# Nanobody substitutions against a Clostridium phage tail assembly protein

The target is a phage tail assembly protein from Clostridium, or possibly one domain of it.

Target sequence: MENNIEIIGTGTLKLKRPISIDGKETNEIKYDFDKLTGMDIEEVFKEATRSGYMISASYELDPIIGGRMFAKASDLDFSDVNRLKLKDYTEAANIARAFFIQDSDGNQEESN

Starting nanobody, numbered sequentially along the chain: QVQLVESGGGLVQAGGSLRLSCAASGSIRSVIFWGWYRQAPGKQREVVATSITSSTPKYADSVKGRFTISRDNDKNTVDLQMNNLKPEDTADYYCRAIVILGGGGMASYWGQGTQVTVSS

The two are predicted to dock like this:
């Protein structure tokens, strides 16, 4: 099987400001969006709604949804991801947002 | 709205080096993802190197140890340093970016490509 580069779905985010997760100092977070299914996004929507967050139609661009999806991709609780310093949190959320929109058309349309 | 422009391609002897650059212009808040792709005559386009946020860059197996991707978030540019070039590296090289636009949306863009020819 050819082992090609993964474009967006997996990787390791290096934190600018480490945090403690489960008593261990964490300076990088491994993530894998390719393992996620529709069940994961359903769970994210339920968790966000239960917390009182209103989910908009543009959820794939929402940094709160992005952070929650990054937590799923990293096997972390959102309560831990939510403690990242804002610049690190934004980087994590942006990975998820990029994953959601990677096939969008800005100046070229991906088609047949 | 956003344009990507590659530069730095050309003819080089095997074993030589080239540095490709790609600049994004337009109403850009930030560039989240940069990718270098290539397409040789008669072949499908393939990914060469990628950089997303602060994550570790990724490389195709055929270029690991020879190519280095680097980005400049202040200039909205990405470079590809290509060392120890081989005739097999001959291709059109394209940059791609996923961009947060000045107005807050996001979109993916491709450059026009730059030709690299490696002579034996």
């Amino acid at each position: 099987m050819e082992n090609n580069i993964e474009i967006i779905g997996t990787g390791t985010l290096k934190l600018k400001r480490p945090i403690s997760i489960d008593g261990k100092e964490t300076n990088e977070i491994k993530y894998d969006f390719d393992k996620l299914t529709g069940m994961d996004i359903e769970e994210v929507f339920k968790e966000a709604t239960r917390s009182g967050y209103m989910i908009s139609a543009s959820y794939e661009l929402d940094p709160i949804i992005g952070g929650r999806m990054f937590a799923k991709a990293s096997d972390l609780d959102f309560s831990d991801v939510n403690r990242l310093k804002l610049k690190d949190y934004t980087e994590a959320a942006n990975i998820a947002r990029a994953f959601f929109i990677q096939d969008s058309d800005g100046n070229q349309e991906e088609s047949n | 709205q956003v344009q990507l422009v590659e530069s730095g391609g050309g003819l080089v002897q095997a074993g030589g080096s080239l540095r490709l650059s790609c600049a994004a212009s337009g109403s850009i808040r930030s560039v989240i993802f940069w990718g270098w792709y290539r397409q040789a005559p008669g072949k499908q386009r393939e990914v060469v190197a990628t950089s997303i946020t602060s994550s570790t860059p990724k490389y195709a197996d055929s270029v690991k140890g020879r190519f280095t991707i680097s980005r400049d978030n202040d200039k909205n540019t990405v470079d590809l340093q290509m060392n120890n070039l081989k005739p097999e590296d001959t291709a059109d090289y394209y940059c791609r970016a996923i961009v947060i636009l000045g107005g807050g949306g996001m979109a993916s863009y491709w450059g026009q490509g730059t030709q690299v020819t490696v002579s034996s």

All structures and binding effects described here are computed predictions, and none has been measured.

## The CDR3 contacts

Y109H, in the nanobody's CDR3, scores below the starting design. Tyr109 rests against target Gly106 and Asn107. With histidine the complex cannot be modelled reliably, so the cause is uncertain, although a smaller, more polar ring may cover this patch less well.

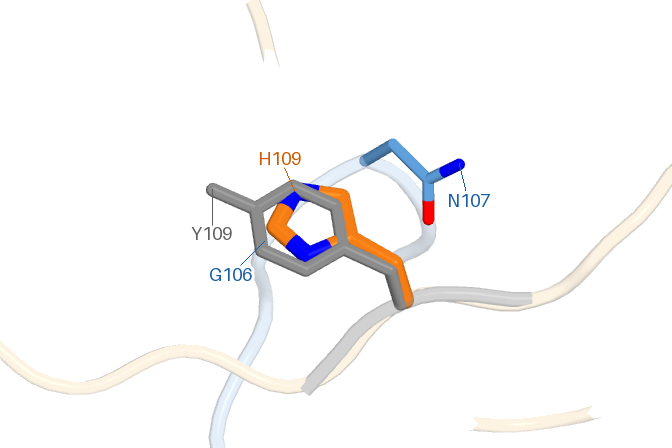
Y109H overlaid on the earlier pose near target Gly106 and Asn107, with the old side chain gray, the new one orange and target residues blue. In every panel, a dashed line is a polar contact in that particular model; the text follows the consensus of the predictions, so the two can differ.

With M106N, also in CDR3, predicted binding is weaker. Met106 lies across target Leu61, Arg97, Ala98 and Ile101, a largely nonpolar helical surface. Asparagine keeps these contacts except for Ala98, and its short, polar side chain is probably a poorer match for such neighbors.

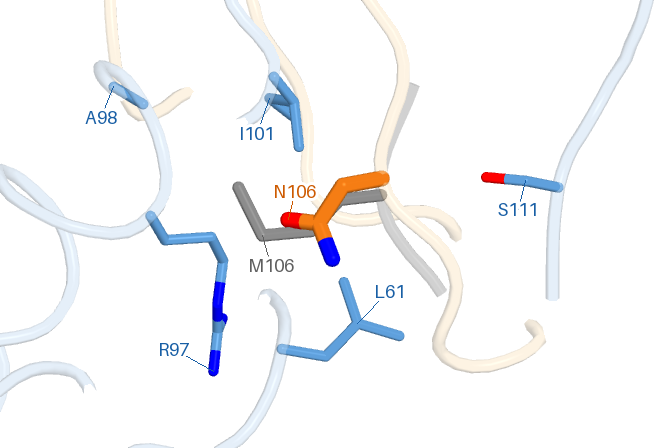
M106N among target Leu61, Arg97, Ala98 and Ile101.

Y109S underperforms in silico. Serine makes no lasting contact with the target, and the backbone hydrogen bonds from binder Ser108 to target Gly106 and from binder Trp110 to target Asn107 disappear. The tyrosine ring appears to steady the bonds on either side of it.

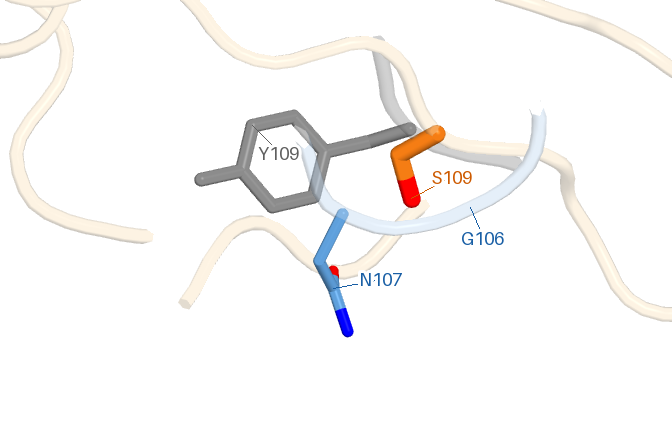
Y109S beside target Gly106 and Asn107.

## Position 52 in CDR2 and the flanks of CDR3

The CDR2 substitution I52V is predicted to be harmful. Ile52 spans target Ile8 and Ile95, while valine, a carbon shorter, reaches only Ile95, which suggests that length matters here. Binder Thr53 gains a hydrogen bond to target Glu91, but binder residues 108 to 110 lose their hold on target Asn107 and the backbone bond to Gly106.

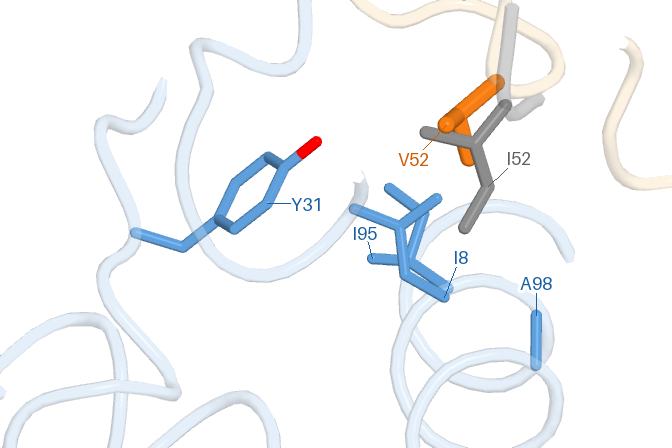
I52V near target Ile8 and Ile95.

R96L, at the base of CDR3, scores far below the starting design. Arg96 donates a hydrogen bond to the backbone of target Gln102, which a leucine side chain cannot do. That loss is a plausible cause, but no dependable binding arrangement emerges to confirm it.

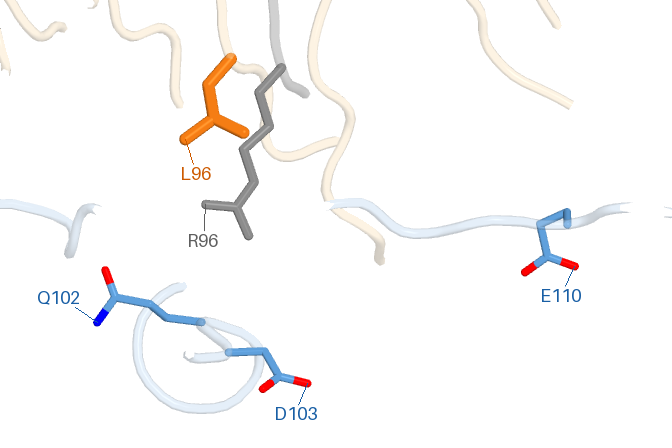
R96L near target Gln102 and Asp103.

Predicted binding is much weaker with I52W. The variant has no well-defined placement on the target, so its contacts cannot be read. A rigid indole may be too bulky for the space between target Ile8 and Ile95.

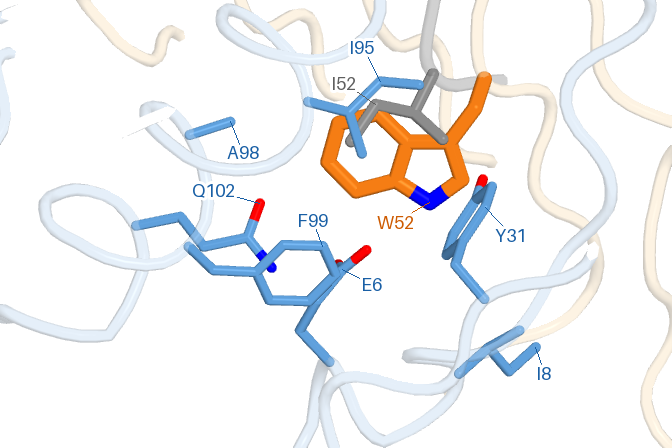
I52W among target Ile8, Tyr31, Ile95 and Phe99.

Y109R scores below the starting design. Arginine gives up the contacts with target Gly106 and Asn107 and only grazes Asp105. The flanking backbone bonds are lost, as they are with serine, along with one from binder Ser54 to target Glu91. New contacts from binder Thr53 to Glu91 and Ser108 to Asp105 evidently do not compensate, and a long, flexible chain seems no replacement for the tyrosine ring.

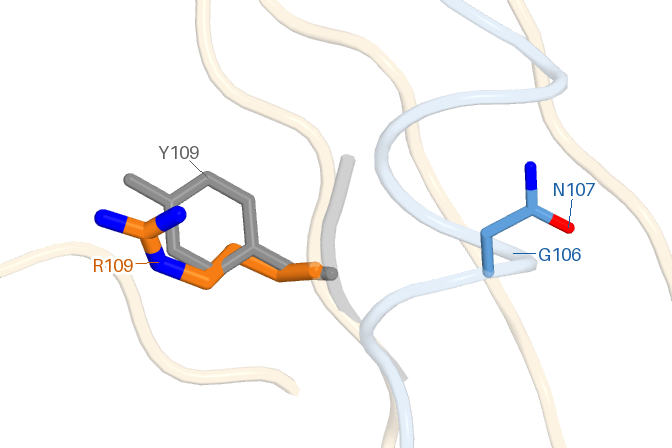
Y109R beside target Gly106 and Asn107.

## CDR1 and the target helix around Glu91

S30K, in CDR1, outperforms the starting design in silico. Ser30 has no persistent partner, whereas lysine is long enough to form a salt bridge with target Glu91. The gain likely comes from adding a charge pair at a position that had no contact to lose. S30K is carried forward as the best design so far.

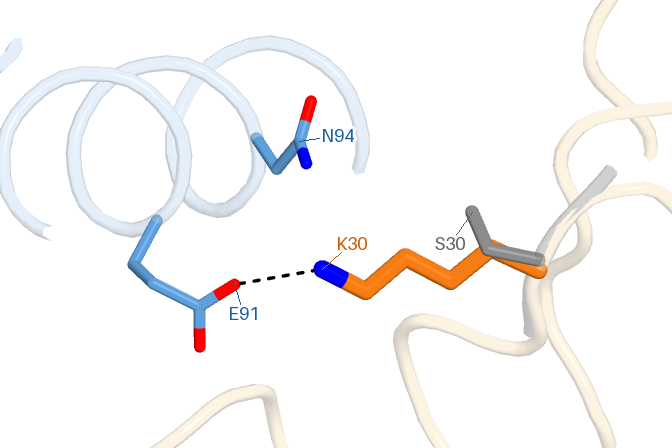
S30K near target Glu91 and Asn94.

T53F/I100D/Y109Q scores far below the best design so far. In CDR2, Thr53 sits against target Glu91 and Ile95. In CDR3, Ile100 brushes target Asn94 and Arg97, and Tyr109 covers Gly106 and Asn107. The design adds bulk, introduces a charge and removes a ring all at once, and with its pose unresolved, no single substitution can be blamed.

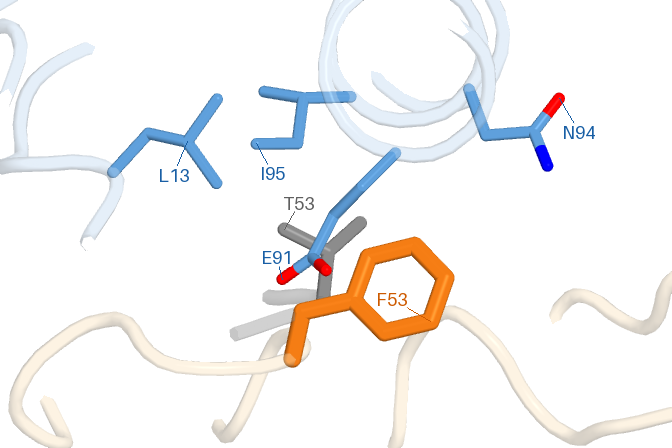
T53F near target Leu13, Glu91, Asn94 and Ile95.

F33G/L101I/Y109H is predicted to be very harmful, and again the binding mode is uncertain. Glycine removes the CDR1 ring that touches target Ile8, while binder Leu101 has no regular contact to give up. Y109H is unfavorable alone in the starting design, but the share of each substitution here is unknown.

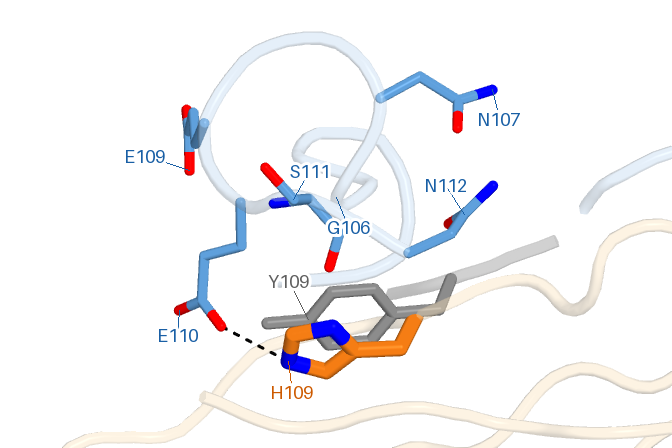
Y109H near target Gly106, Asn107 and Glu109.

On its own, F33W underperforms in silico. Tryptophan still meets target Ile8, but the contacts of CDR2 change: Ser54 loses its hydrogen bonding to target Glu91, and Thr53 leaves Ile95 while gaining a bond to Glu91. The larger ring may push the neighboring loop out of its preferred position.

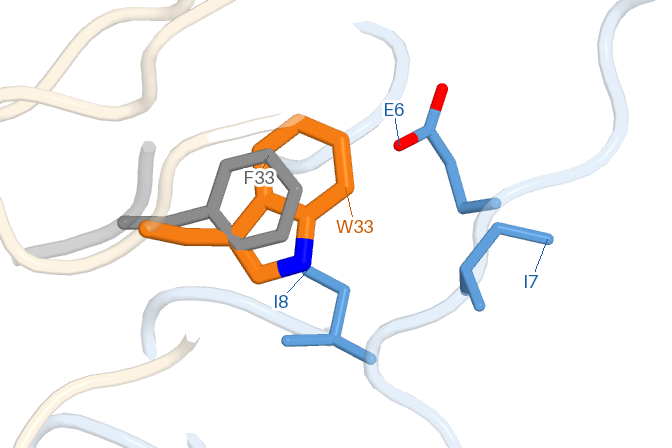
F33W beside target Glu6, Ile7 and Ile8.

I52M makes predicted binding stronger. In the design carrying S30K, Ile52 touches only target Ile95, while methionine reaches both Ile8 and Ile95. Its long, flexible side chain plausibly fills a gap for which valine is too short and tryptophan too bulky.

Nearby, binder Thr53 gains a hydrogen bond to target Glu91, and Ser54 trades its backbone bond to Glu91 for close packing. Binder Ser55 loses its bond to target Tyr31, and Met106 its contact with Leu61. I52M joins S30K in the best design so far.

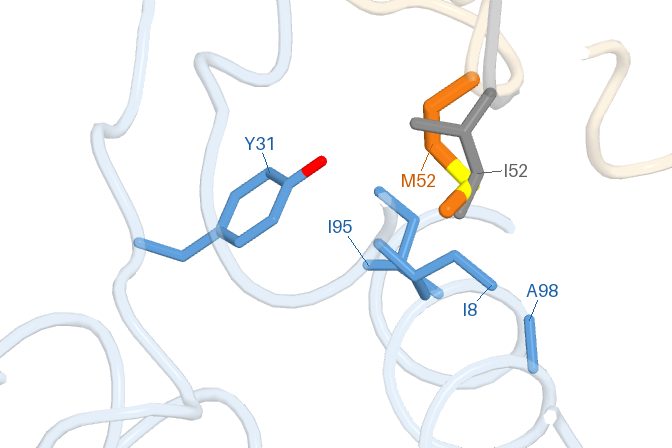
I52M among target Ile8, Tyr31, Ile95 and Ala98.

## The target strand at Thr12 and Lys14, and the surrounding rim

I32V/S54E/A107K scores below the best design so far. Val32 in CDR1 keeps the contact that isoleucine makes with target Asn94, and Lys107 in CDR3 adds a salt bridge to target Glu109. In CDR2, Glu54 retains the backbone pairing with target Lys14 but replaces serine's hydrogen bond to Glu91 with a nearby like charge. Repulsion is a reasonable suspect, although this design cannot separate the three effects.

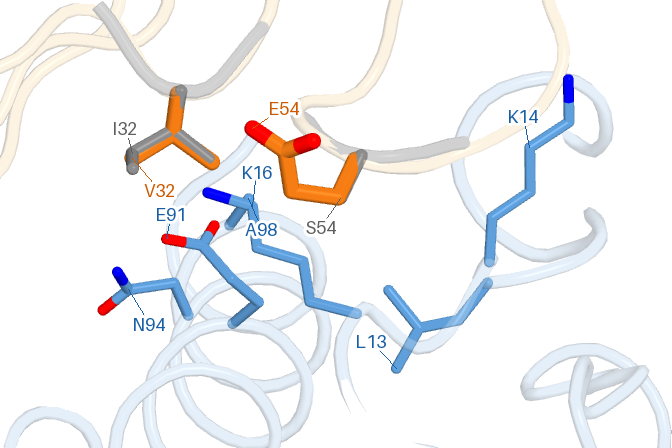
S54E and I32V near target Lys14, Lys16, Glu91 and Asn94.

S54I is predicted to be very harmful. Ser54 fits between the target's strand and helix, pairing with the backbone of Lys14 and hydrogen bonding to Glu91. Isoleucine is larger and has no hydroxyl, and either difference could matter, but the modelled complex is too uncertain to tell.

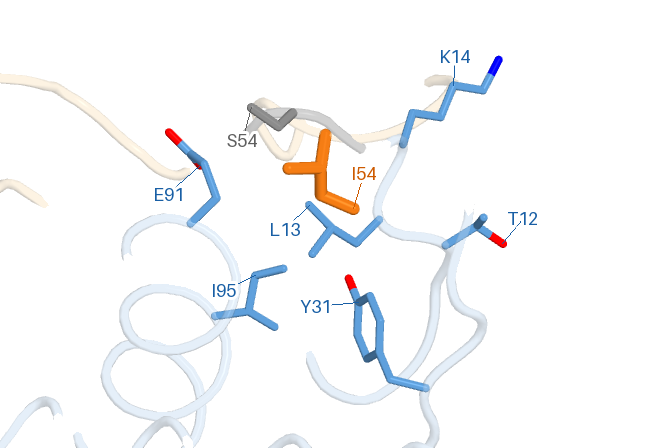
S54I near target Leu13, Lys14, Tyr31 and Glu91.

With S54E alone, predicted binding is much weaker. Glutamate touches target Leu13 and forms a salt bridge with Lys16, and binder Ser55 regains its bond to Tyr31. However, the new carboxylate sits close to that of target Glu91, serine's hydrogen bond is gone, and binder Thr53 no longer nestles against Glu91.

A new salt bridge apparently cannot pay for disturbing this site. The contacts do not explain why the penalty is larger here than in the triple substitution.

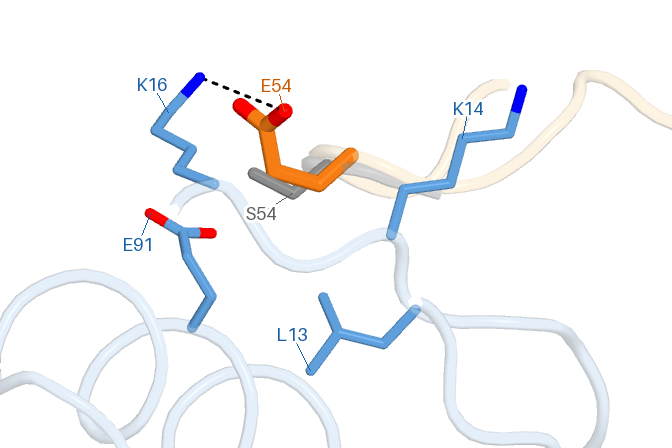
S54E among target Leu13, Lys14, Lys16 and Glu91.

A107K alone is predicted to be harmless but brings no gain, so it is not kept. Ala107 only skims target Ile101, Ser104 and Gly106, while lysine lies against Gly106 and pairs with Glu109. That glutamate is in a loop near the end of the target chain, where mobility and exposure to water may make a salt bridge worth little.

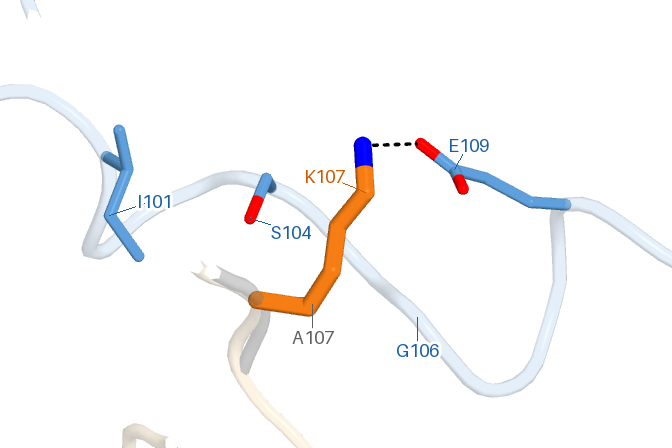
A107K near target Ile101, Ser104, Gly106 and Glu109.

S55T scores level with the best design so far, which stays unchanged. Ser55 hydrogen bonds to the backbone of target Thr12, whereas threonine, with its extra methyl group, leans on Thr12 and Tyr31. Binder Thr56 also loses its backbone pairing with Thr12, so the added packing seems roughly to offset the lost bonds.

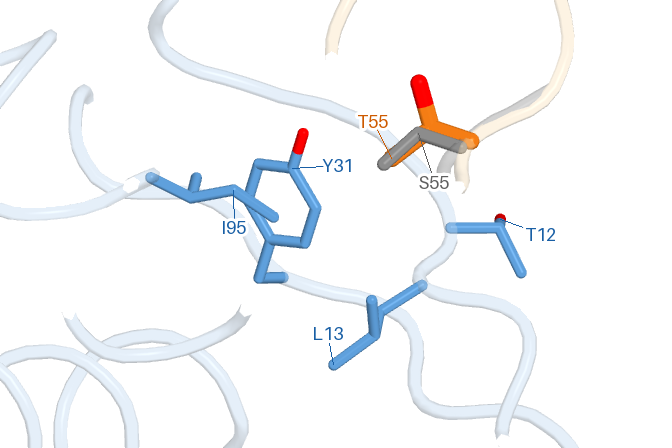
S55T near target Thr12, Leu13 and Tyr31.

F33Y leaves predicted binding about the same and is not carried forward. Phe33 touches target Ile7 and Ile8 in this background, and tyrosine keeps only Ile8. The site appears to accept an added hydroxyl more readily than the larger ring system of tryptophan.

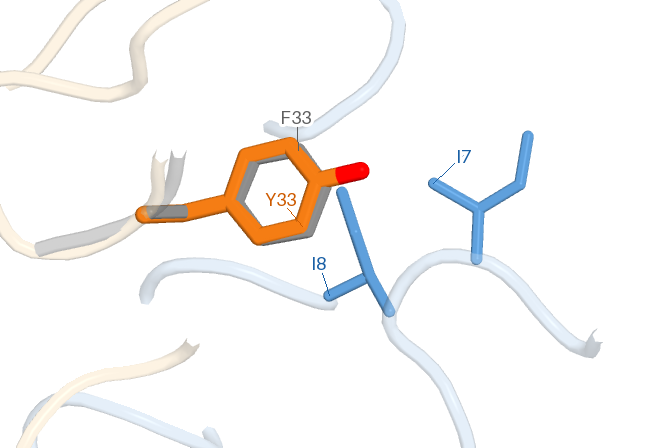
F33Y beside target Ile7 and Ile8.

I32V/S55T/T56D outperforms the best design so far in silico, and all three substitutions are kept. Val32 preserves the contact with target Asn94, and Thr55 rests on target Thr12 in place of serine's hydrogen bond. Asp56 exchanges threonine's backbone pairing with Thr12 for a salt bridge to target Lys14.

Since S55T alone is neutral and Val32 gains no partner, the charge pair is an attractive explanation. However, neither T56D nor I32V is tested alone, so the credit belongs to the combination.

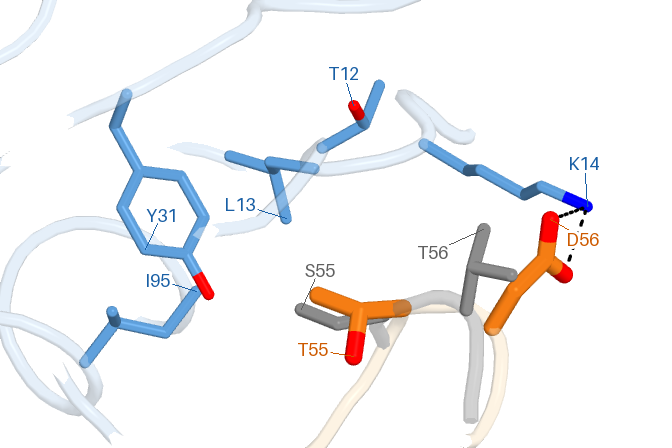
S55T and T56D near target Thr12, Lys14 and Tyr31.

## The whole interface

The best design overall carries S30K/I32V/I52M/S55T/T56D. It scores far above the starting nanobody, and its interface is predicted with confidence.

Final sequence: QVQLVESGGGLVQAGGSLRLSCAASGSIRKVVFWGWYRQAPGKQREVVATSMTSTDPKYADSVKGRFTISRDNDKNTVDLQMNNLKPEDTADYYCRAIVILGGGGMASYWGQGTQVTVSS

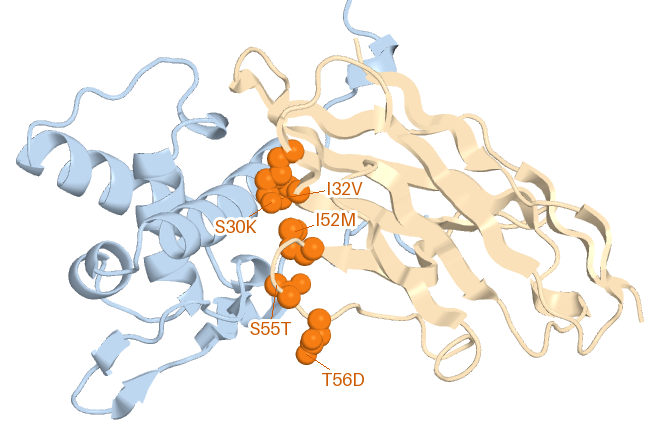
The final complex, with the target pale blue, the binder pale orange and the side chains that differ from the start as orange spheres.

The predictions favor a nonpolar center with well-placed charges around it. At binder position 52, long, flexible methionine does best between target Ile8 and Ile95. Position 33 suits phenylalanine or tyrosine against target Ile8, and position 106 prefers methionine to asparagine beside target Arg97 and Ile101. In CDR3 the predictions also favor keeping Arg96 for the backbone of target Gln102, and Tyr109 over target Gly106 and Asn107.

Target Glu91 is best met by lysine at binder position 30 and by the small hydroxyl side chains of Thr53 and Ser54. Aspartate at position 56 complements target Lys14, though its support comes only from a combined design.

The predictions argue against tryptophan at 33 or 52, valine at 52, isoleucine or glutamate at 54, leucine at 96, and histidine, serine or arginine at 109. They also suggest that an extra salt bridge is not enough in itself: it adds nothing at target Glu109, and it comes with a large net loss when the new acid also sits beside target Glu91.